# Substitutions in an antibody Fv against an Actinomycetes YCII-related domain-containing protein

The binder covered a patch of the YCII-related domain-containing protein where a helix lies alongside a β-sheet. The helix offered leucines and a tryptophan, with basic residues toward its end, while the sheet presented a glutamate and two tyrosines. All structures and binding effects described here were computed, and experiments might show something different.

Target sequence: MQFALLYYYDPAVAGPTKEELLDWLAFDGAVRKAGAFVHEAGFHSASRARTVRVRDGKPATEQGGATGAPVLAGYYVIDVDTIEAAEGWAARIPTARYGAVEVRPIVQYDA

Starting Fv: VH: EVQLVQSGAEVKKPGSSVKVSCKASGGSISNYFISWVRQAPGQGLEWMGVILAAVNKINYAQKFQGRVTITADESTSTAYMELSSLRSEDTAVYYCARALDFRREYSALAYWGQGTLVTVSS VL: NFMLTQPHSVSESPGKTVTISCTRSSGSIGKNGVQWYQQRPGSAPTTVIYDNVNRASGVPDRFSGSIDSSSNSASLTISGLKTEDEADYYCQSADYDAETGVFGGGTKLTVL

Folding the sequences together gives this model.
Amino acid sequence: MQFALLYYYDPAVAGPTKEELLDWLAFDGAVRKAGAFVHEAGFHSASRARTVRVRDGKPATEQGGATGAPVLAGYYVIDVDTIEAAEGWAARIPTARYGAVEVRPIVQYDA
Amino acid sequence: EVQLVQSGAEVKKPGSSVKVSCKASGGSISNYFISWVRQAPGQGLEWMGVILAAVNKINYAQKFQGRVTITADESTSTAYMELSSLRSEDTAVYYCARALDFRREYSALAYWGQGTLVTVSS
Amino acid sequence: NFMLTQPHSVSESPGKTVTISCTRSSGSIGKNGVQWYQQRPGSAPTTVIYDNVNRASGVPDRFSGSIDSSSNSASLTISGLKTEDEADYYCQSADYDAETGVFGGGTKLTVL
């Protein structure tokens, strides 16, 4: 089964320490070595985001993300057997300690 | 946008050492893996090792363990590779390359230096 | 530890399509991404494809990457072949167990 691990950054927390960077490398290396890795993407600051809504056929664009804090900072997609296994991986993402990691099962279309 | 500029060609005698530099412009090296890759004349690419300067994380290919030293100077955005006890079979073009992002320790090289020819001859 | 095996050479006429294969000896191809690098004679390598299918910036859409799980191989496909495509091509993937970057042996593409 594939799961998205959506990790959230708290902008009130100072940027990553040297220790946090090492923890990121340890997580990334471990998930790849275990064969659970599928995909990842990290995002630029939410200040570079645009939010688009269409109301009554009229598009509107606002600066910034669709939500406030905590800010979505990126995601992993992993392939593991259970949501509990995915939660184990999510707990190892450094932002889980001060932000959040949202674990979402990914819809898989099959014949 | 990011450019990696390497030091010039060198002619060395067997048993000596060479130190090749790789300076980044248009970006920092601190949070990116910088790999060193060599290519002997008429041969393929061979991965030698890597550094992530921000945390001084270094890995060497087993073949070069004990002969290669990779370092970086964050203040000058420059990585270095030193190869000691040179032999004729070390004659090659040596490339530095910066990873796509901070997580890509062994692959996904996005920007390559122009190469540095090291010739080992008596 | 795994190896990546490429044909030594391929050739094809301008305007045609060529495919360069990259077969992995053990473990699943593409799981941790396959990169393709182009090296023209006398030049440094440049990145063409990363993470199996993504074109690097400035790379024409006639270059594409793919994965075939049944043969445990990656492929670089070049359509509308041009004389400027004549180069050596290398596939690469990470080996997280051996802690190294594995390159294929390279393929010389000749455009006749």
């Amino acid at each position: 089964m594939q799961f998205a691990l959506l990790y959230y950054y708290d902008p009130a927390v100072a940027g990553p320490t040297k220790e946090e960077l090492l923890d990121w490398l340890a997580f990334d290396g471990a998930v790849r070595k275990a064969g659970a890795f599928v995909h990842e993407a990290g995002f630029h600051s939410a200040s570079r985001a645009r939010t688009v809504r269409v109301r009554d056929g009229k598009p509107a664009t606002e600066q910034g993300g669709a939500t406030g804090a905590p800010v979505l900072a990126g995601y992993y997609v992993i392939d593991v057997d259970t949501i509990e296994a995915a939660e184990g991986w999510a707990a190892r993402i450094p932002t889980a300690r001060y932000g959040a990691v949202e674990v979402r099962p990914i819809v898989q279309y099959d014949a | 946008e990011v450019q990696l500029v390497q030091s010039g060609a060198e002619v060395k005698k067997p048993g000596s050492s060479v130190k090749v530099s790789c300076k980044a412009s248009g970006g920092s090296i601190s949070n990116y893996f910088i790999s060193w890759v060599r290519q002997a004349p008429g041969q393929g690419l061979e991965w030698m090792g890597v550094i992530l300067a921000a945390v001084n994380k270094i890995n060497y290919a087993q073949k070069f363990q004990g002969r290669v030293t990779i370092t970086a100077d964050e203040s000058t955005s420059t990585a270095y590779m030193e190869l000691s006890s040179l032999r004729s079979e070390d004659t090659a073009v040596y490339y530095c390359a910066r990873a796509l992002d901070f997580r890509r320790e062994y692959s996904a090289l996005a920007y390559w230096g122009q190469g540095t020819l090291v010739t080992v001859s008596s | 530890n795994f190896m990546l095996t490429q044909p030594h050479s391929v050739s094809e006429s301008p305007g045609k399509t060529v495919t360069i294969s990259c077969t992995r000896s053990s473990g699943s191809i593409g799981k941790n991404g396959v990169q393709w690098y182009q090296q023209r004679p006398g030049s440094a390598p440049t990145t063409v494809i990363y993470d199996n299918v993504n074109r690097a910036s400035g790379v024409p859409d006639r270059f594409s990457g793919s994965i075939d799980s049944s043969s445990n191989s990656a492929s670089l496909t070049i359509s509308g072949l041009k004389t400027e495509d004549e180069a050596d091509y290398y596939c690469q993937s990470a080996d997280y167990d051996a802690e190294t970057g594995v390159f294929g042996g390279g393929t010389k593409l000749t455009v006749l």

Binder residues carry H: or L: for the heavy or light chain, and target residues have no prefix. Numbering is sequential along each chain and follows no antibody scheme.

At the start, H:F33, H:L52, H:V55 and H:F102 covered the helix around L21 and L25. H:R103 hydrogen-bonded to Y7 and Y76 and, like H:R104, formed a salt bridge with E40. L:K31 met the G35 backbone, and L:Y96 lay against R32 and K33. Each step was made on, and compared with, the parent sequence, meaning the best design up to that point.

## 1. H:F102M/L:N32Y

In the model, H:F102M/L:N32Y seemed highly unfavorable to binding, and the pair was dropped. H:F102, in CDR-H3, had rested against L21 and W24, while L:N32, in CDR-L1, only grazed R32 and F37. The variant could not be placed reliably on the target. Either losing a flat ring or crowding the light-chain edge could have been responsible.

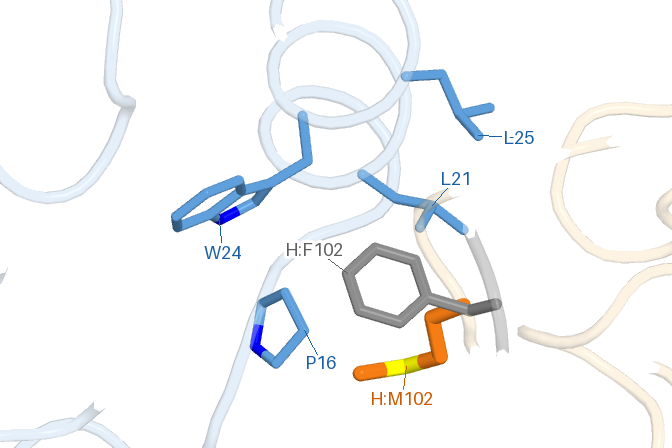
H:F102M beside P16, L21, W24 and L25, with the old side chain gray, the new one orange and target residues blue. Dashes in these pictures mark polar contacts in a single prediction; the text counts only contacts that most of the models share.

## 2. L:G30D

Introducing L:G30D decreased the predicted affinity, so glycine stayed. Neither residue at this CDR-L1 position made lasting contact with the target, but neighboring L:K31 lost its packing against G35. Glycine allows backbone angles that other residues resist, so aspartate may have reshaped the loop.

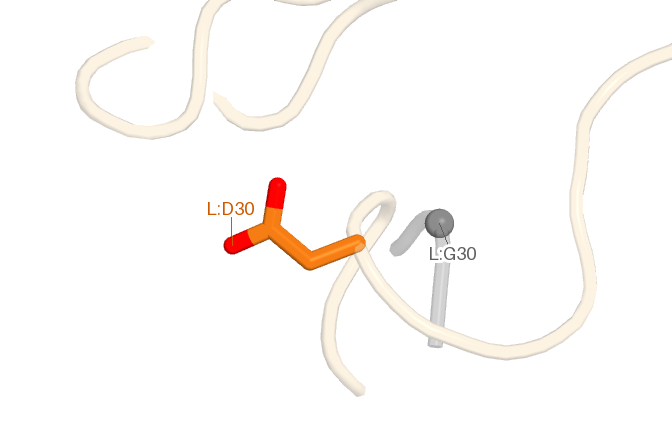
L:G30D, with no target residue near enough to draw.

## 3. H:A54Q

For H:A54Q, the computed effect on binding was about neutral, and the parent sequence stood. Glutamine skimmed K18 and L21 from CDR-H2 just as alanine had, so its longer polar side chain found no new partner. The H:R104 salt bridge to E40 and the L:Y96 hydrogen bond to R32 disappeared at no evident net cost.

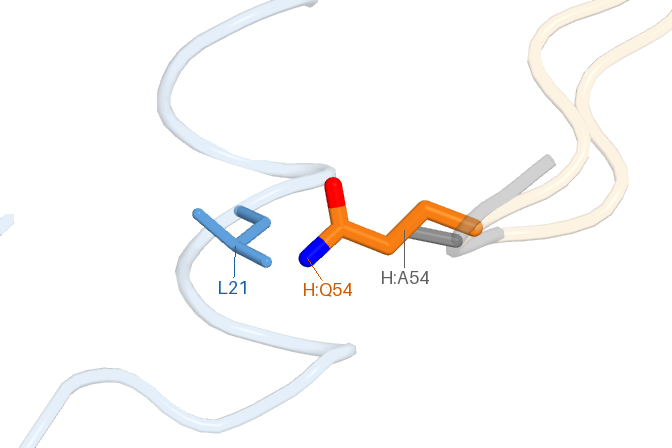
H:A54Q beside L21.

## 4. H:R104N

When introduced into this binder, H:R104N severely impaired predicted binding and was rejected. This CDR-H3 arginine had paired with E40 despite lying near the positive charge of R32. Asparagine is shorter and neutral, and with it no dependable bound arrangement emerged. Arginine's reach or charge presumably outweighed any repulsion from R32.

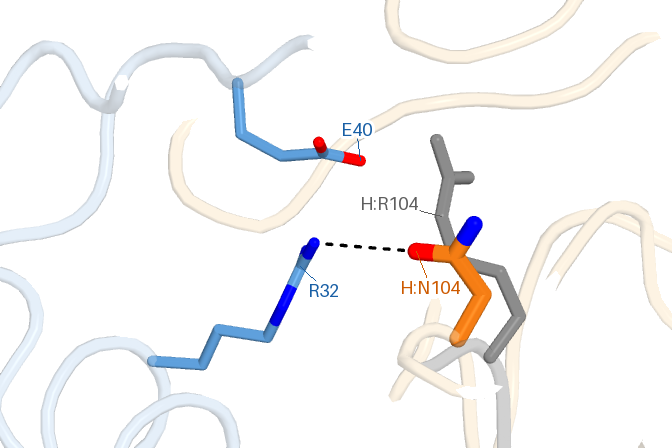
H:R104N with R32 and E40.

## 5. H:A54V

Placed in the parent sequence, H:A54V appeared favorable to modelled binding and was carried forward. Where alanine had only brushed K18 and L21, valine made a hydrogen bond to K18 through its backbone. The β-branched side chain may have settled CDR-H2 in a way that alanine and glutamine did not. The gain came even though H:R104 lost its salt bridge to E40.

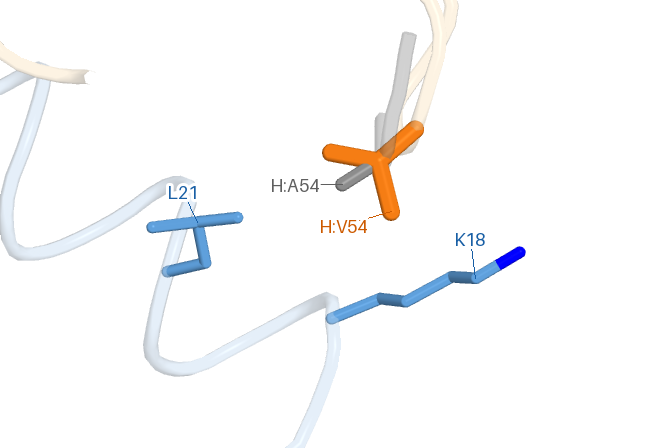
H:A54V beside K18 and L21.

## 6. L:N32Y/L:A56M/L:Y96V

Introducing L:N32Y/L:A56M/L:Y96V sharply decreased the expected affinity, and none was kept. L:N32 had leaned on R32, and L:Y96, in CDR-L3, had spanned G29, R32 and K33. L:A56, in CDR-L2, had no stable contact. The new complex was too uncertain to interpret. Valine could hardly cover as much helix as tyrosine, but L:N32Y had also featured in step 1, so the blame could not be assigned.

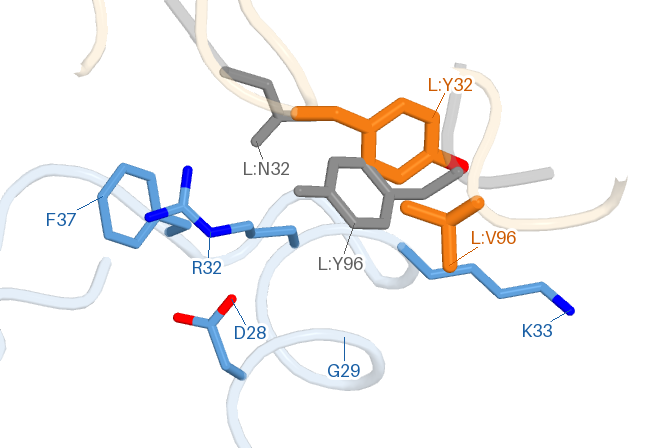
L:Y96V and L:N32Y with D28, G29, R32, K33 and F37.

## 7. H:F33Y/H:L52N/L:D97Y

The predicted effect of H:F33Y/H:L52N/L:D97Y was unfavorable for binding, leaving the parent sequence in place. Tyrosine at H:33, in CDR-H1, preserved the packing against L25, and L:97 remained at the fringe of K33. Asparagine at H:52, however, kept little of leucine's contact with L25, and H:V55 came away from K18. A polar amide facing a leucine was a plausible cause, though it was not tested alone.

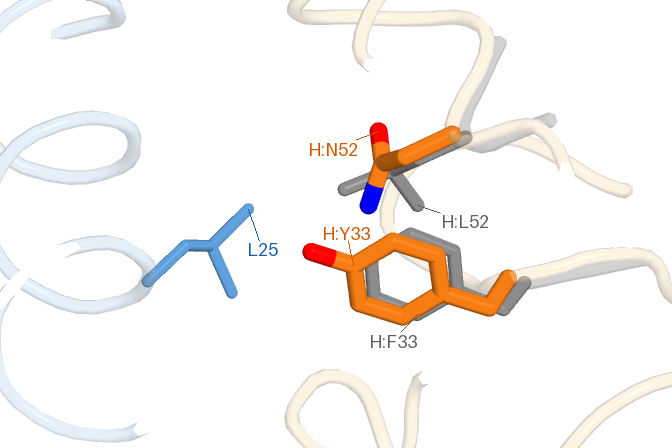
H:F33Y and H:L52N around L25.

## 8. H:R103K/L:Y96V

Once in the binder, H:R103K/L:Y96V greatly impaired computed binding and was discarded. H:R103 had hydrogen-bonded to Y7, lain against D28 and paired with E40. Lysine retains the charge but lacks the flat guanidinium group that can engage several partners at once. The variant had no trustworthy placement, and it also lacked the L:Y96 ring over G29, R32 and K33, so either loss could have mattered.

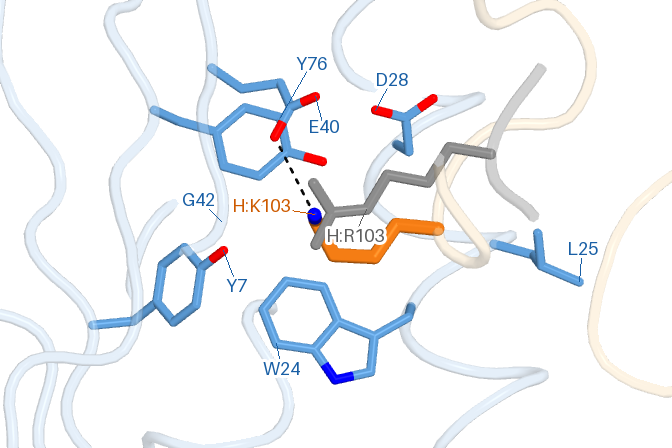
H:R103K among Y7, W24, D28, E40 and Y76.

## 9. L:K31R

L:K31R seemed inconsequential for predicted binding and was not adopted at this step. Arginine reproduced lysine's hydrogen bond to the G35 backbone, though not its packing there. One long cation apparently stood in for the other without gaining a partner.

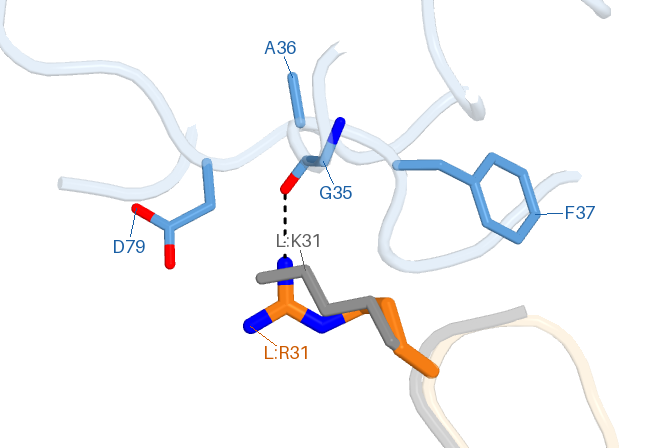
L:K31R near G35, A36, F37 and D79.

## 10. H:I34V/L:K31R/L:G33Y

Introducing H:I34V/L:K31R/L:G33Y increased the predicted affinity, and all three entered the parent sequence. Where glycine had made no stable contact, L:Y33 packed against F37 and hydrogen-bonded to H39 and the E40 backbone. L:R31 kept the bond to G35 and now reached V38 and D79, forming a salt bridge with the latter. H:34 stayed out of contact. Elsewhere, H:R104 regained its bridge to E40, while H:V54 lost its bond to K18.

Since L:K31R alone had been neutral, the gain seemed to need at least one of its companions. Tyrosine was the likelier contributor, as a ring with a polar tip suits a strand offering both packing surface and hydrogen-bond partners.

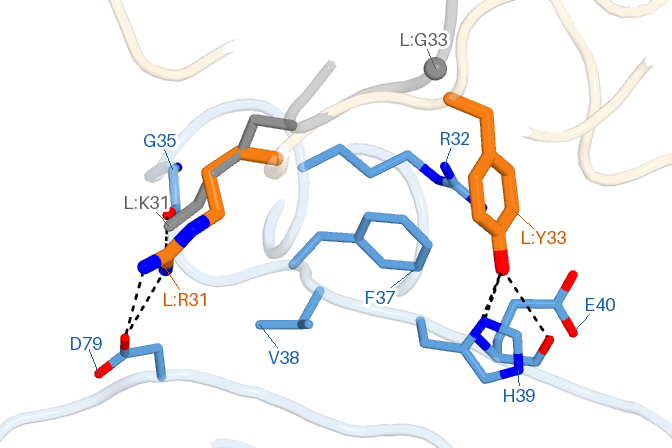
L:K31R and L:G33Y with G35, F37, V38, H39, E40 and D79.

## 11. H:F102L

For H:F102L, the modelled effect on binding was unfavorable, so phenylalanine remained. Its ring had covered L21, W24 and L25, whereas leucine merely grazed the two leucines. H:R103 also lost its packing against D28, and the return of the H:V54 bond to K18 did not compensate. Hydrophobicity alone appeared insufficient here without the breadth of the ring.

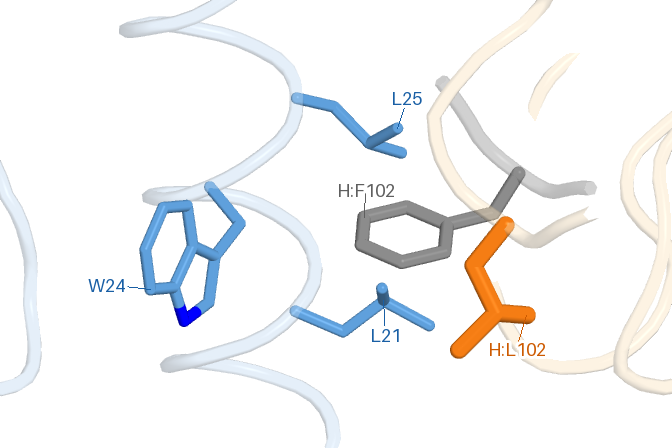
H:F102L against L21, W24 and L25.

## 12. H:L52I/H:K57Y

When introduced together, H:L52I/H:K57Y badly impaired predicted binding, and neither was retained. H:L52 had packed against L25 and H:K57 had just reached it, but neither replacement held a contact. H:F102 also lost L25 and L:R31 lost V38, while H:R103 gained packing against W24 and H:R104 against R32. Such scattered changes suggested that altering CDR-H2 had shifted how the Fv sat.

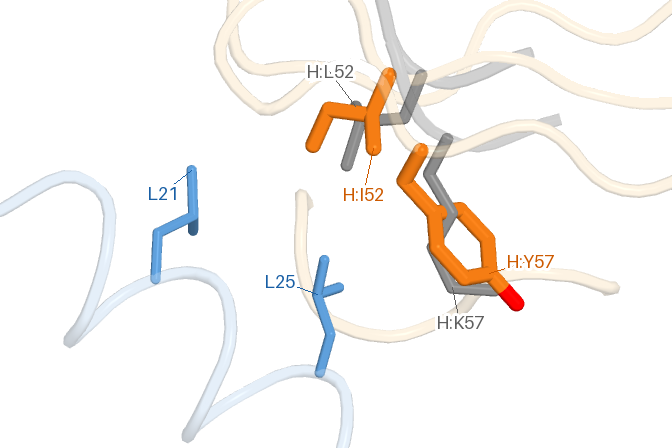
H:L52I and H:K57Y near L21 and L25.

## 13. H:K57E

In the parent sequence, H:K57E appeared strongly unfavorable to computed binding and was rejected. Glutamate lost lysine's glancing contact with L25, and L:R31 again left V38. These small changes did not explain so large a drop. Charge reversal may have acted at longer range or disturbed the loop.

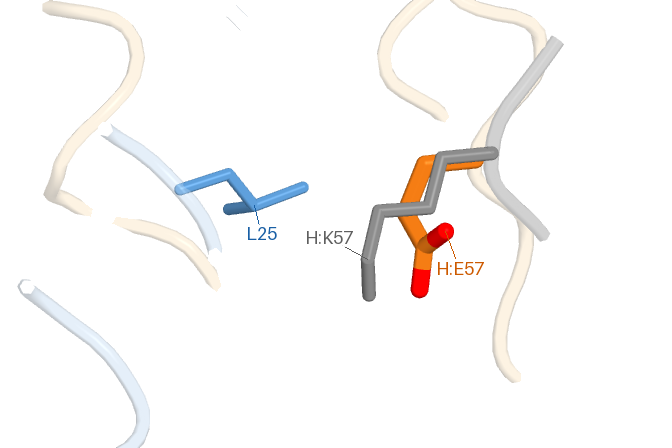
H:K57E near L25.

## 14. H:L100N/H:A108G

Introducing H:L100N/H:A108G raised the expected affinity, giving a new parent sequence. Neither CDR-H3 position held a target contact before or after. However, H:R103 regained its hydrogen bond to Y76, and L:D97 settled against K33. The benefit was probably indirect, perhaps through the shape of CDR-H3, and could not be credited to either substitution alone.

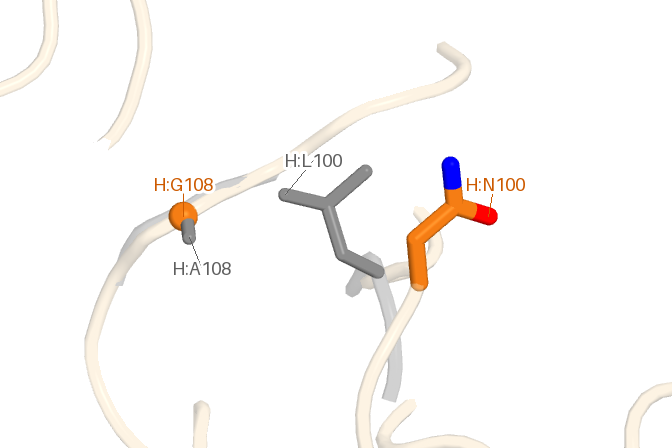
H:L100N and H:A108G, with no target residue close enough to show.

## 15. H:V54A/H:K57Y/L:R31K

The computed effect of H:V54A/H:K57Y/L:R31K was very unfavorable for binding, and the set was dropped. Alanine preserved the backbone bond to K18, which the parent sequence by then had again. Lysine at L:31 kept the D79 salt bridge but lost the packing there, and tyrosine at H:57 lost the faint contact with L25. L:D97 left K33, while L:Y96 gained a hydrogen bond to R32. The contacts explained little of the drop, although every replacement of H:K57 had accompanied a large loss.

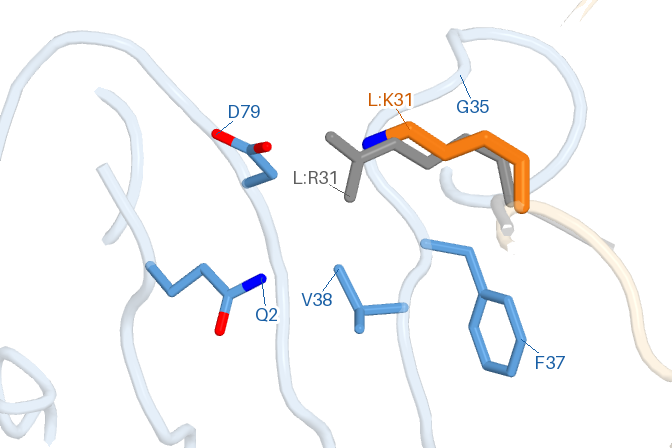
L:R31K with Q2, G35, F37, V38 and D79.

## 16. H:V55Y/L:R31S/L:D97P

Built into the binder, H:V55Y/L:R31S/L:D97P severely impaired modelled binding and was not kept. H:V55 had nestled among K18, L21 and L22, L:R31 had paired with D79, and L:D97 had rested on K33. No convincing complex emerged. Tyrosine may have been too bulky, serine too short to reach D79, or proline too restrictive for CDR-L3.

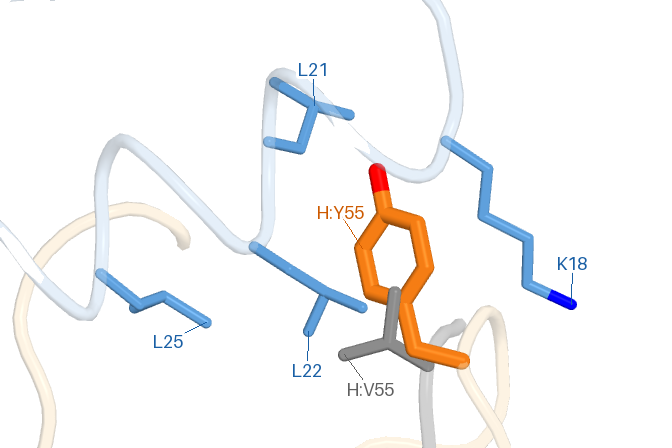
H:V55Y among K18, L21, L22 and L25.

## 17. H:R104H

H:R104H seemed unfavorable to predicted binding, so arginine stayed. Histidine only brushed E40, without a salt bridge, and H:R103 lost its bond to Y76. Like asparagine in step 4, it is shorter than arginine and largely uncharged. Because the bridge had lapsed in steps 3 and 5 without a net penalty, arginine probably contributed more than that one ion pair.

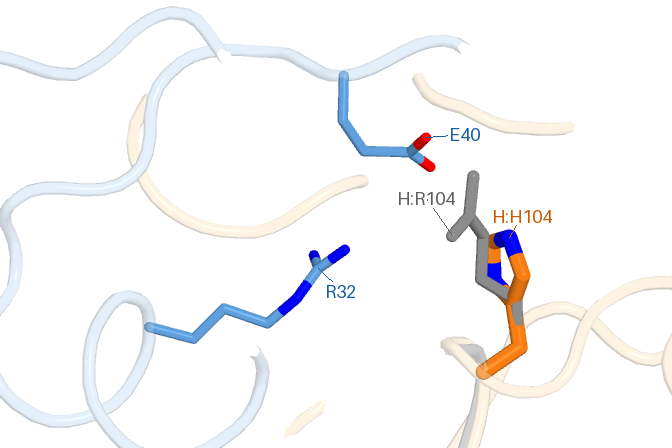
H:R104H with R32 and E40.

## The final design and what the target wanted

The best design came from step 14 and was predicted to bind far better than the start. It carried H:I34V/H:A54V/H:L100N/H:A108G and L:K31R/L:G33Y.

Final Fv: VH: EVQLVQSGAEVKKPGSSVKVSCKASGGSISNYFVSWVRQAPGQGLEWMGVILAVVNKINYAQKFQGRVTITADESTSTAYMELSSLRSEDTAVYYCARANDFRREYSGLAYWGQGTLVTVSS VL: NFMLTQPHSVSESPGKTVTISCTRSSGSIGRNYVQWYQQRPGSAPTTVIYDNVNRASGVPDRFSGSIDSSSNSASLTISGLKTEDEADYYCQSADYDAETGVFGGGTKLTVL

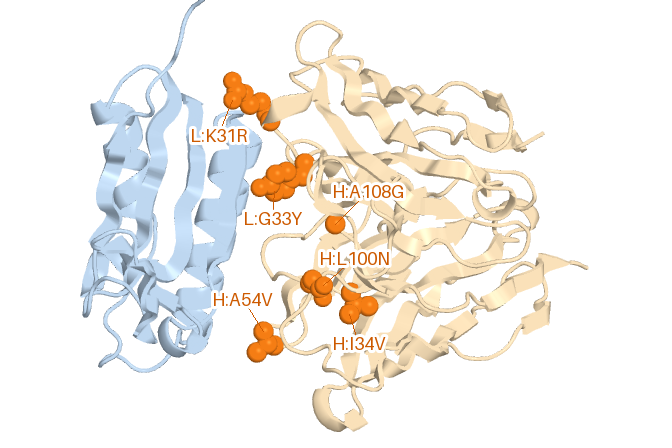
The final complex, with the target pale blue, the binder pale orange and side chains that differ from the start as orange spheres.

Along the helix, the predictions favored a closely fitted hydrophobic surface. It comprised an aromatic ring at H:102 over L21, W24 and L25, H:F33 and H:L52 against L25, and compact valines at H:54 and H:55 near K18. L:Y96 covered the far end at G29, R32 and K33.

On the sheet, they favored long cations and hydrogen bonds, with H:R103 engaging Y7, Y76 and E40, H:R104 facing E40, and L:R31 facing D79. L:Y33 extended the interface along F37, H39 and E40. Single substitutions supported the choices at H:54, H:102 and H:104, whereas the others rested on contacts and grouped changes.

The predictions argued against shrinking H:F102, shortening H:R104, replacing H:K57 or putting aspartate at L:30, and against every tested combination containing L:N32Y or L:Y96V. They also showed that loop positions with little or no target contact could matter in either direction, probably by positioning the side chains that carried the interface.